Good afternoon. Our target is the ArnR1-like winged helix-turn-helix domain-containing protein from Methanomicrobiales, and the chain we use may be just one domain of it. Winged helix-turn-helix domains are best known for binding DNA.

The target chain reads: MSGRRTAFEIYWEILVFCRTPQSFTAIINRCDLNSKTGQEYLRFLVEKGYIVEVAEGDRIRYVATERAGEYTALFSSLYRKLFDAPPRFKL

The binder is a 92-residue miniprotein, and we start from this sequence: GNISKSELKSSFKKLFKFLGDPALFLAREAGSEDALRYYLREARRELRRLINNMKRRVRRRGIVDEALENFSFDDLDLDEDVEDHIEEFRRQ

Predicted starting complex, target first:
């Protein structure tokens, strides 16, 4: 994994990306996760109501919920106050 | 700076709850207070890492933020939050 991202940062990336419906493959590629780790993060987010699974035909898409917006807004607001820029997690 | 120490404390405590509240759920499924203590300890460790990462990023970008530079993980005093989760677990 990225040795410098915390779980907080990875959740932020997933939830921001999933503001629009996204496939599992798109999520792991966008967030630089392997399949096992991606499944674990998504299971947490689905179980806690931060992401919902939406059927589009025979495909499953993941979409962030309103509850996720509270988290991403909190994190983005903190980051912006410190950096005056969108969150980026490279050192 | 751009943010007060009080705002930092409030924000980091809210982020702690993002991991701490699911820890209670997982521990209840396992039926184990030891699991809860483990998950809460991991949540604290992740938050400490986040704070340190933010300090490094601010310093590397040449940003001066006295509140963050002087902010210690110990300023959060998460012991009360941890105790609240443990009490809730015991109540079931």
């Amino acid at each position: 994994m990225s040795g410098r991202r915390t779980a907080f940062e990875i959740y932020w990336e997933i939830l921001v990306f999933c503001r629009t419906p996204q496939s599992f493959t798109a999520i792991i590629n966008r967030c630089d996760l392997n399949s096992k780790t991606g499944q674990e993060y998504l299971r947490f987010l689905v179980e806690k109501g931060y992401i919902v699974e939406v059927a589009e035909g025979d495909r499953i898409r993941y979409v962030a919920t309103e509850r996720a917006g509270e988290y991403t807004a909190l994190f983005s607001s903190l980051y912006r106050k410190l950096f005056d820029a969108p969150p980026r997690f490279k050192l | 700076g751009n943010i007060s120490k009080s705002e930092l404390k409030s924000s980091f405590k809210k982020l702690f709850k993002f991991l701490g509240d699911p820890a209670l759920f997982l521990a209840r499924e396992a039926g184990s207070e030891d699991a809860l203590r483990y998950y809460l300890r991991e949540a604290r460790r992740e938050l400490r890492r986040l704070i340190n990462n933010m300090k490094r990023r601010v310093r590397r970008r040449g940003i001066v933020d006295e509140a963050l530079e002087n902010f210690s993980f110990d300023d959060l005093d998460l012991d009360e939050d941890v105790e609240d989760h443990i009490e809730e677990f015991r109540r079931q």

Let's look at how it sits. Two of the binder's helices do most of the work. Along helix 1, Phe12, Leu15 and Phe18 lie against a greasy strip of the target that includes Tyr71, Leu74 and Leu78, while Leu19 meets the target's Phe8. Helix 2 starts near the target's Arg4 and Arg5, where the binder's Arg49 and Asn53 hydrogen-bond to backbone. It passes Phe8 and Phe75 and ends beside Leu82 and Phe83. Helix 3 adds one contact, from the binder's Leu68 to the target's Leu82. At the edge, the binder's Glu7 forms a salt bridge with Lys81.

One caution: the structures are computed, and so are the outcomes, which reflect how a structure prediction model scores each variant's interface; nothing here is measured.

For each design, try to guess the result before I give it.

## Design 1: R49I

We begin on helix 2. Arg49 of the binder hydrogen-bonds to the backbone of the target's Arg5 and rests against Thr6. The mutation replaces it with isoleucine.

For the R49I variant, the predicted strength of binding shrinks, so the starting design remains the best design so far.

Ile49 still touches Thr6, but the hydrogen bond is gone, as isoleucine has no polar group to make one. That may be part of the cost. Nearby, the binder's Arg57 also trades its salt bridge with Glu9 for a hydrogen bond to Tyr79.

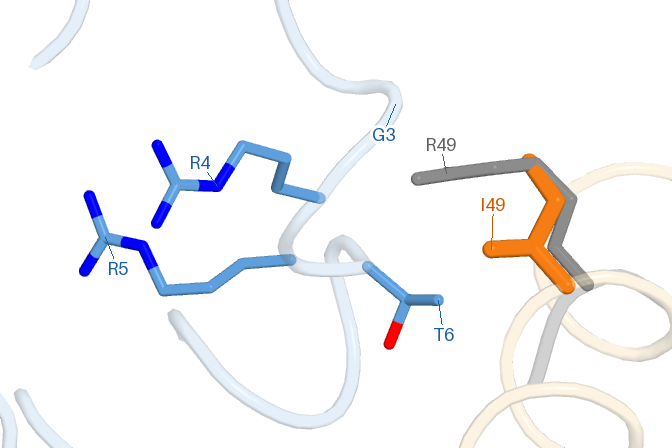
Close-up of R49I, with the old side chain in gray, the new one in orange, and the target's Gly3, Arg4, Arg5 and Thr6 in blue. Dashes in these pictures mark polar contacts in a single prediction; the text follows the consensus of the predictions, so the two can differ.

## Design 2: L68Y

Now helix 3. The binder's Leu68 rests on the target's Leu82, and the mutation makes it tyrosine, which is larger, aromatic and tipped with a hydroxyl.

Binder against target, L68Y is a predicted regression from the best design so far, and it is set aside.

Tyr68 keeps the contact with Leu82. Elsewhere, the binder's Arg61 loses its hydrogen bond to Tyr79. Perhaps the polar hydroxyl is less at home beside a leucine, but the contacts don't settle it.

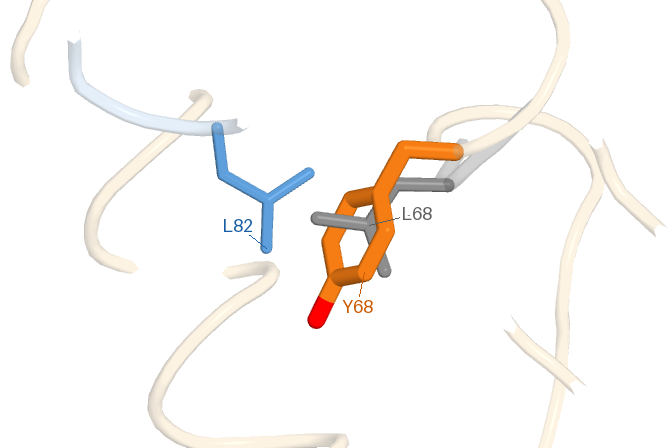
Close-up of L68Y beside the target's Leu82.

## Design 3: M54K

Met54, on helix 2, touches Phe75, Leu78 and Leu82 of the target, an entirely greasy set of neighbors. The mutation puts a lysine there.

With M54K in place, the binder plausibly binds the target far worse. The best design so far stands.

The model does not settle on a trustworthy placement for this variant, so there are no new contacts to read. The likely reason is charge: lysine carries a positive one, and those three neighbors offer nothing to balance it.

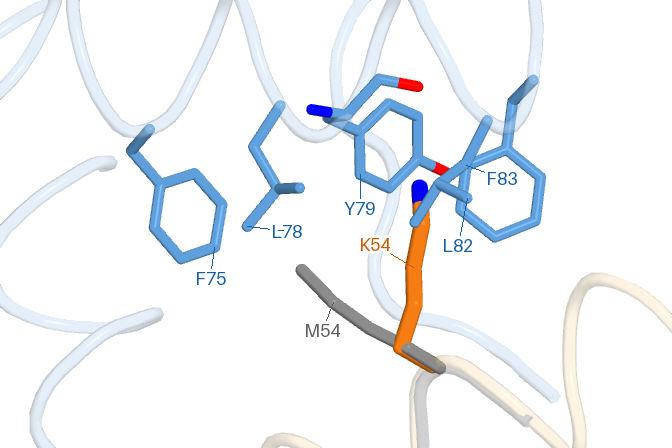
Close-up of M54K, with the variant laid onto the earlier design's pose, near the target's Phe75, Leu78, Tyr79, Leu82 and Phe83.

## Design 4: V58A

One turn further along helix 2, Val58 of the binder leans on the target's Phe83. The mutation trims it to alanine.

With V58A in place, the binder is predicted to outperform the best design so far, and it takes over that title.

Ala58 only grazes Phe83. The binder's Met54 now reaches Phe83 and Arg57 rests on Tyr79, while Arg61 loses its contacts with Tyr79 and Phe83. The smaller side chain may let its neighbors settle closer, though the contact changes run both ways and don't prove it.

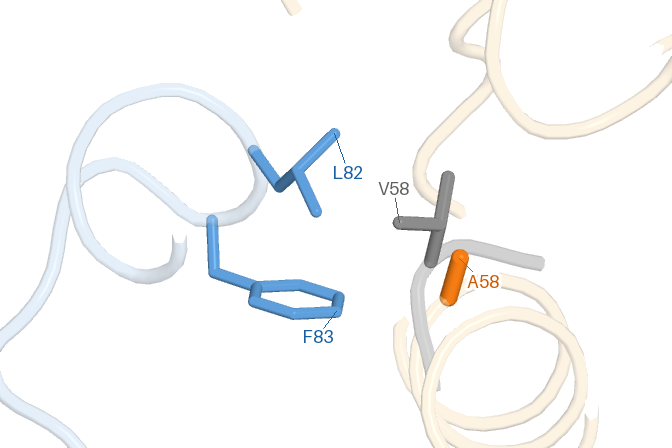
Close-up of V58A beside the target's Leu82 and Phe83.

## Design 5: L68D

Back to position 68, with V58A now carried along. Leu68 still rests on the target's Leu82, and this time the mutation is to aspartate.

What is modeled here is L68D, and it appears to impair binding to the target by a large margin. We keep the V58A design.

Asp68 hardly meets Leu82. Farther off, the binder also loses the salt bridge from Glu7 to Lys81. A likely reason is that a negative charge is a poor partner for a leucine.

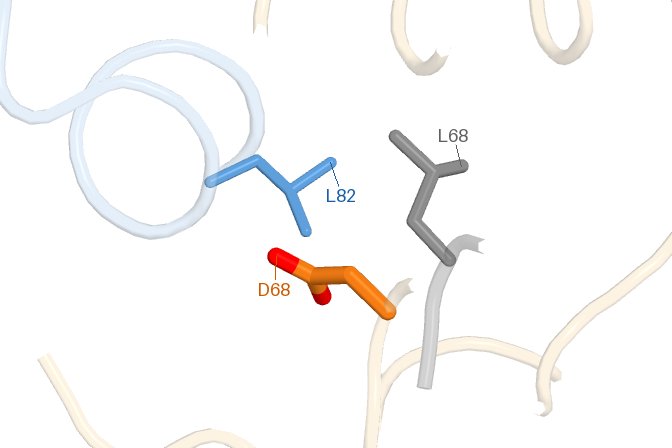
Close-up of L68D beside the target's Leu82.

## Design 6: K14R

On helix 1, the binder's Lys14 lies along the target's Leu74. The mutation swaps one positively charged residue for another, arginine.

For the K14R variant, the predicted strength of binding persists. A tie doesn't replace the best design so far.

Arg14 keeps the same contact with Leu74. That fits a swap that preserves both the charge and a long, flexible side chain.

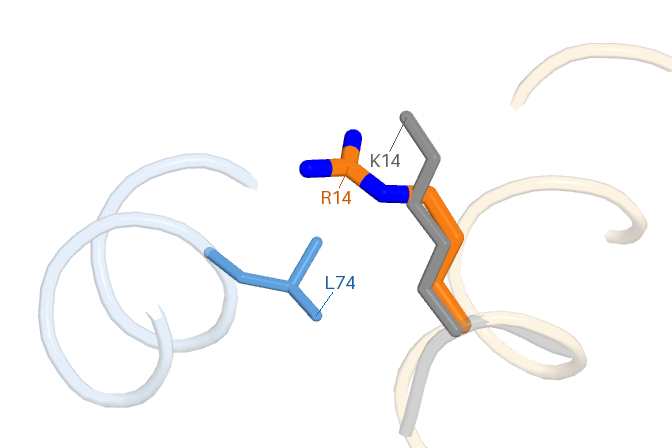
Close-up of K14R beside the target's Leu74.

## Design 7: N2Y and K14F

Two mutations arrive together. Asn2, in the binder's opening loop, has only a glancing contact with the target's Lys81. Lys14 touches Leu74, as before. They become tyrosine and phenylalanine.

Binder against target, the pair is a predicted regression from the best design so far, and neither mutation is kept.

Yet Phe14 gains neighbors, touching Glu70, Tyr71 and Leu74, and Tyr2 pairs backbone to backbone with Lys81. On the other side of the ledger, the binder's Asn53 loses its hydrogen bonds to Arg4 and Glu9. The local contacts don't explain the drop, and we can't say which mutation is responsible.

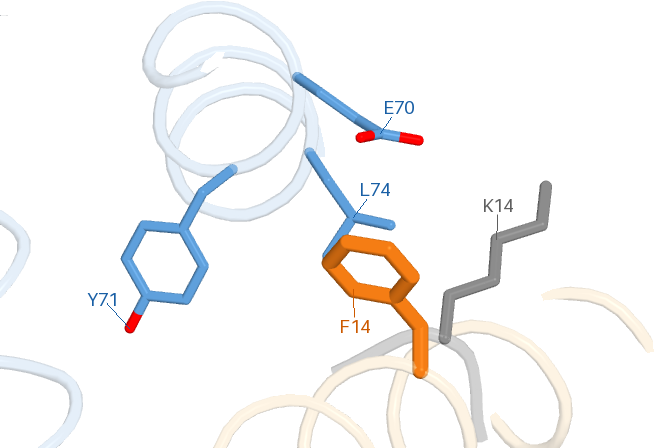
Close-up of K14F beside the target's Glu70, Tyr71 and Leu74.

## Design 8: E46R and I63T

Another pair. The binder's Glu46, on helix 2, hydrogen-bonds to the backbone of the target's Ala7 and touches Phe8. Ile63, in a loop, covers Phe83. They become arginine and threonine.

With E46R and I63T in place, the binder plausibly binds the target worse. The V58A design still leads.

Arg46 stays against Ala7 and finds a hydrogen bond to Tyr11, but leaves Phe8. Thr63 has no steady contact at all. Losing a greasy side chain from Phe83 may hurt, but so may reversing the charge at 46, and this design can't separate the two.

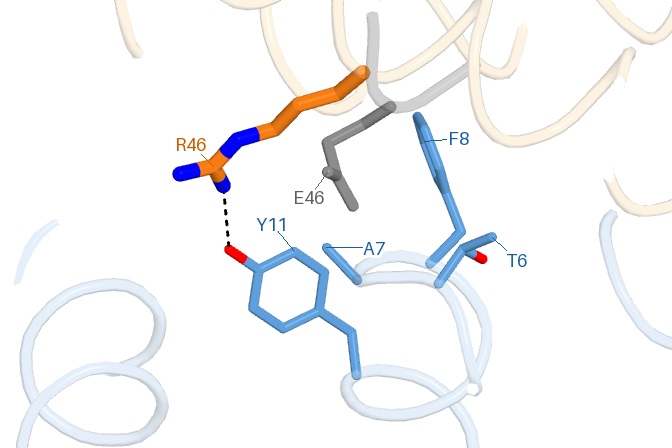
Close-up of E46R near the target's Thr6, Ala7, Phe8 and Tyr11.

## Design 9: M54F and L68F

We return to two familiar positions at once. Met54 of the binder now touches Phe75, Leu78, Leu82 and Phe83, and Leu68 touches Leu82. Both become phenylalanine.

With M54F and L68F in place, the binder is predicted to outperform the best design so far. Both mutations are carried forward.

Phe54 keeps Phe75, Leu82 and Phe83 and exchanges Leu78 for Tyr79. Phe68 stays on Leu82. Flat aromatic rings probably suit this greasy, partly aromatic patch, but the gain belongs to the pair, not to either one alone.

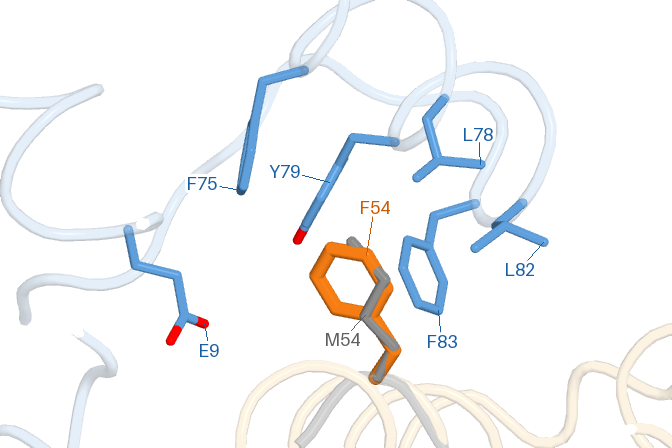
Close-up of M54F near the target's Glu9, Phe75, Leu78, Tyr79, Leu82 and Phe83.

## Design 10: L47M

The binder's Leu47, on helix 2, has one partner, the target's Phe8. The mutation is to methionine, another greasy side chain but a more flexible one.

What is modeled here is L47M, and it appears to leave binding to the target unaffected. The best design so far keeps its leucine.

Met47 touches Phe8 just as leucine does, and the similar greasy character of the two probably accounts for the tie.

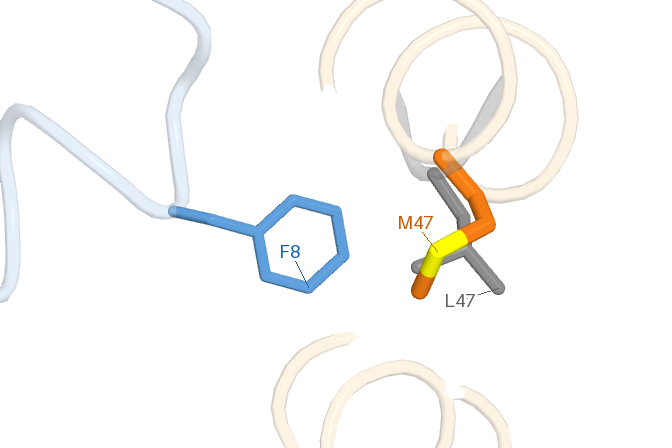
Close-up of L47M beside the target's Phe8.

## Design 11: R49K and L50S

Arg49 is back, this time with its neighbor. It hydrogen-bonds to the backbone of the target's Arg5 and touches Thr6, with the like charge of Arg4 close by. Leu50 of the binder touches Phe8, Glu9 and Phe75. The mutations are to lysine and serine.

For this double variant, the predicted strength of binding persists, and the best design so far is unchanged.

Lys49 makes no steady contact, while Ser50 holds Phe8 and picks up Thr6 but lets go of Glu9 and Phe75. On those losses alone we might expect a drop. The contacts don't explain the tie, and one mutation could be masking the other.

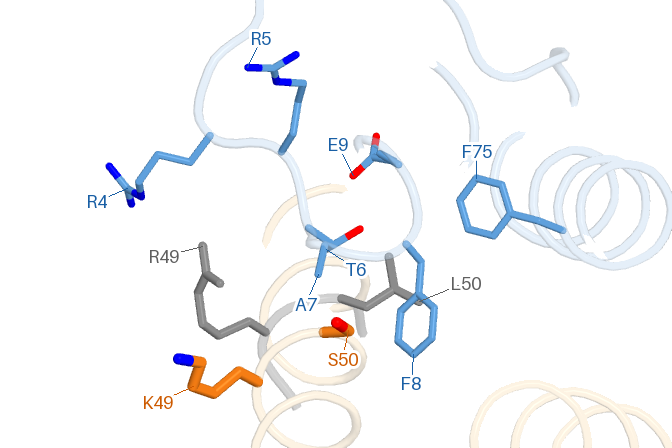
Close-up of R49K and L50S near the target's Arg4, Arg5, Thr6, Ala7, Phe8, Glu9 and Phe75.

## Design 12: I3L and K14R

In the binder's opening loop, Ile3 lies against the target's Lys81. On helix 1, Lys14 still touches Leu74. The mutations are to leucine and arginine, the second one familiar to us.

Binder against target, this is predicted to be no change from the best design so far, which stays in place.

Leu3 holds Lys81 and adds Leu82, and Arg14 keeps Leu74. The binder's Glu7 loses its salt bridge with Lys81. Both swaps preserve the side chain's general character, which may be why so little moves.

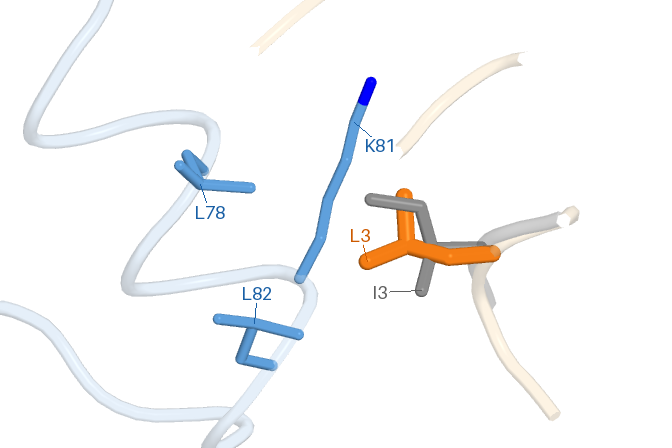
Close-up of I3L near the target's Leu78, Lys81 and Leu82.

## Design 13: P22Q

Toward the far end of helix 1, the binder's Pro22 touches Phe44 and Lys48 of the target. The mutation is to glutamine.

With P22Q in place, the binder plausibly binds the target better, and this becomes the best design so far.

Gln22 keeps Phe44, gives up Lys48, and both touches and hydrogen-bonds to Tyr11. Around it, the binder's Leu19 reaches Ala7 and Asp21 reaches Phe44. The likely advantage is polarity: glutamine's side chain can hydrogen-bond, and proline's cannot.

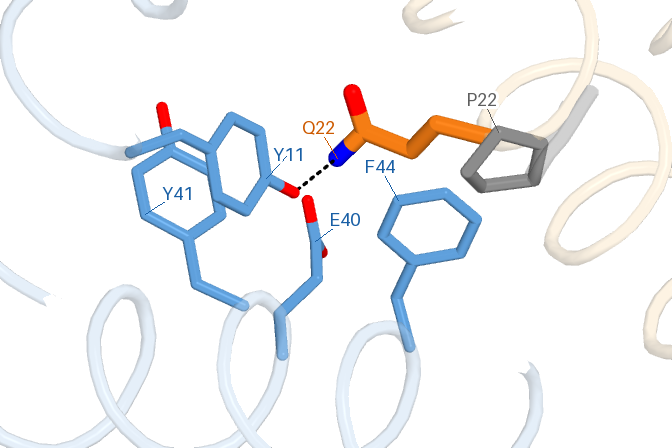
Close-up of P22Q, with the old binder laid onto the new pose, near the target's Tyr11, Glu40, Tyr41 and Phe44.

## Design 14: F18V

Phe18 of the binder, on helix 1, sits among four aromatic residues of the target: Tyr11, Phe44, Tyr50 and Tyr71. The mutation cuts it down to valine.

With F18V in place, the binder is predicted to underperform the best design so far, so Phe18 stays.

Val18 keeps only Tyr71. A new salt bridge from the binder's Asp21 to Lys48 doesn't rescue the prediction. Valine is probably too small to fill the space the aromatic ring occupies.

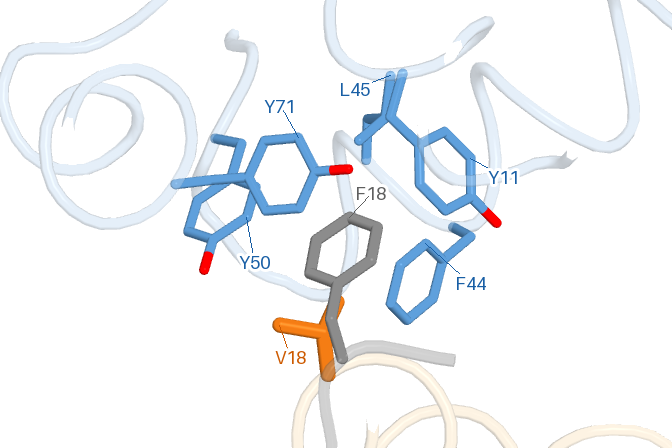
Close-up of F18V near the target's Tyr11, Phe44, Leu45, Tyr50 and Tyr71.

## Design 15: L47V

Position 47 again, where the binder's Leu47 rests on the target's Phe8. The mutation is to valine, a shorter greasy residue.

What is modeled here is L47V, and it appears to leave binding to the target unaffected. The P22Q design remains the best design so far.

Val47 still touches Phe8. As with methionine, keeping a greasy side chain there seems to be enough.

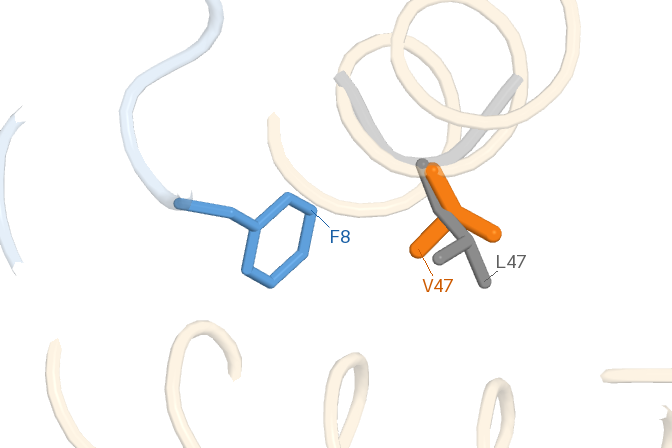
Close-up of L47V beside the target's Phe8.

## Design 16: F18E

Phe18 once more, with its four aromatic neighbors Tyr11, Phe44, Tyr50 and Tyr71. The mutation is to glutamate, and the target's positively charged Lys48 is within reach.

For the F18E variant, the predicted strength of binding shrinks. Phe18 stays again.

Glu18 does form a salt bridge with Lys48 and a hydrogen bond to Tyr50, and it still touches Tyr71. But it loses Tyr11 and Phe44. The new polar contacts probably don't repay the loss of a greasy aromatic ring.

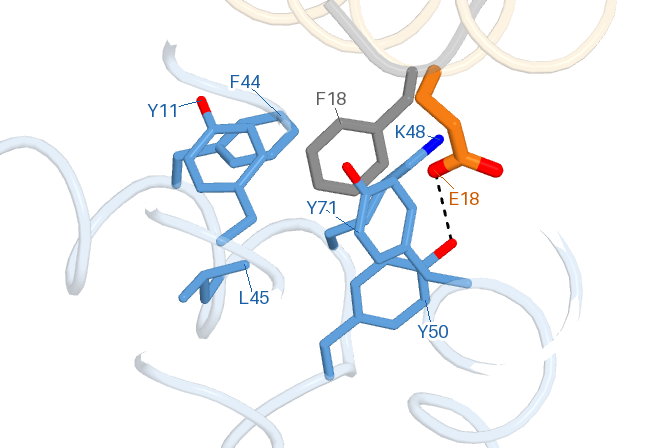
Close-up of F18E near the target's Tyr11, Phe44, Leu45, Lys48, Tyr50 and Tyr71.

## Design 17: F12Q and L15T

Two greasy residues on helix 1 change together. The binder's Phe12 touches Leu78, and Leu15 touches Phe8, Tyr71 and Leu74. They become glutamine and threonine.

Binder against target, the pair is a large predicted regression from the best design so far, and it is not kept.

Gln12 scarcely meets Leu78, and Thr15 keeps only Phe8. Both replacements are more polar, which likely suits this greasy strip poorly, though we can't divide the blame between them.

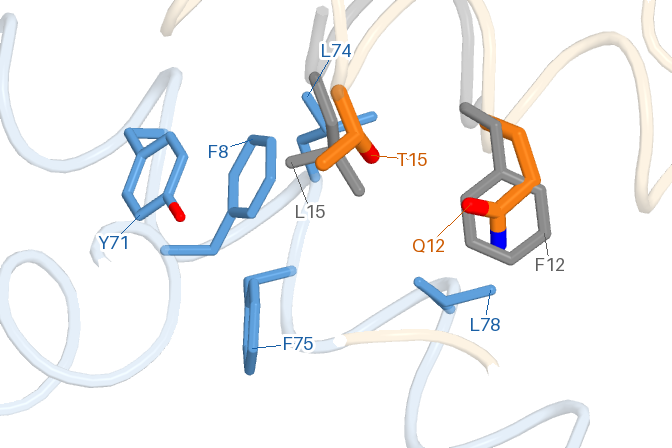
Close-up of F12Q and L15T near the target's Phe8, Tyr71, Leu74, Phe75 and Leu78.

## Where we end up

The overall best is the P22Q design, which also carries V58A, M54F and L68F. It is predicted to bind far better than the starting design, and the model is confident in its interface. Whether it binds in reality is unknown.

The final binder reads: GNISKSELKSSFKKLFKFLGDQALFLAREAGSEDALRYYLREARRELRRLINNFKRRARRRGIVDEAFENFSFDDLDLDEDVEDHIEEFRRQ

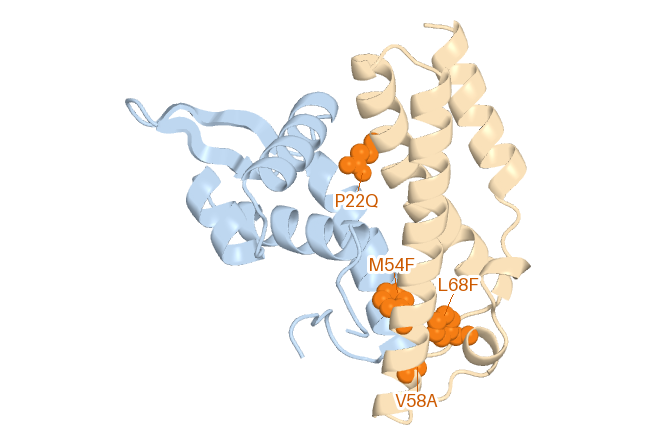
The whole final complex, with the target in pale blue, the binder in pale orange, and the side chains that differ from the start shown as orange spheres.

## What this target wants

The predictions favor a binder that keeps its greasy face greasy. On helix 1, that means Phe18 among the target's Tyr11, Phe44, Tyr50 and Tyr71: both a smaller residue and a charged one are predicted to be worse. It probably also means Phe12 and Leu15 against Leu74, Leu78 and their neighbors, though those two were only tested together.

Around the target's Leu82 and Phe83, the predictions favor phenylalanine at binder positions 54 and 68, as a pair. They warn strongly against lysine at 54 and aspartate at 68, and more mildly against tyrosine at 68. Between them, a small alanine at 58 is favored over valine.

At position 22, glutamine is favored, where it can hydrogen-bond to the target's Tyr11. This shows that polarity can help when it has a partner, but the salt bridge gained at 18 shows that a partner isn't always enough.

Some positions are forgiving. Leucine, methionine and valine look equivalent at 47, as do lysine and arginine at 14, and leucine at 3 seems to cost nothing.

Others stay uncertain. Isoleucine at 49 is disfavored, but lysine there, alongside serine at 50, comes out even, so the arginine's hydrogen bond may not be essential. The losses with N2Y plus K14F, and with E46R plus I63T, can't be pinned on one residue. Until they are separated, the cautious choice is to leave those positions as they are.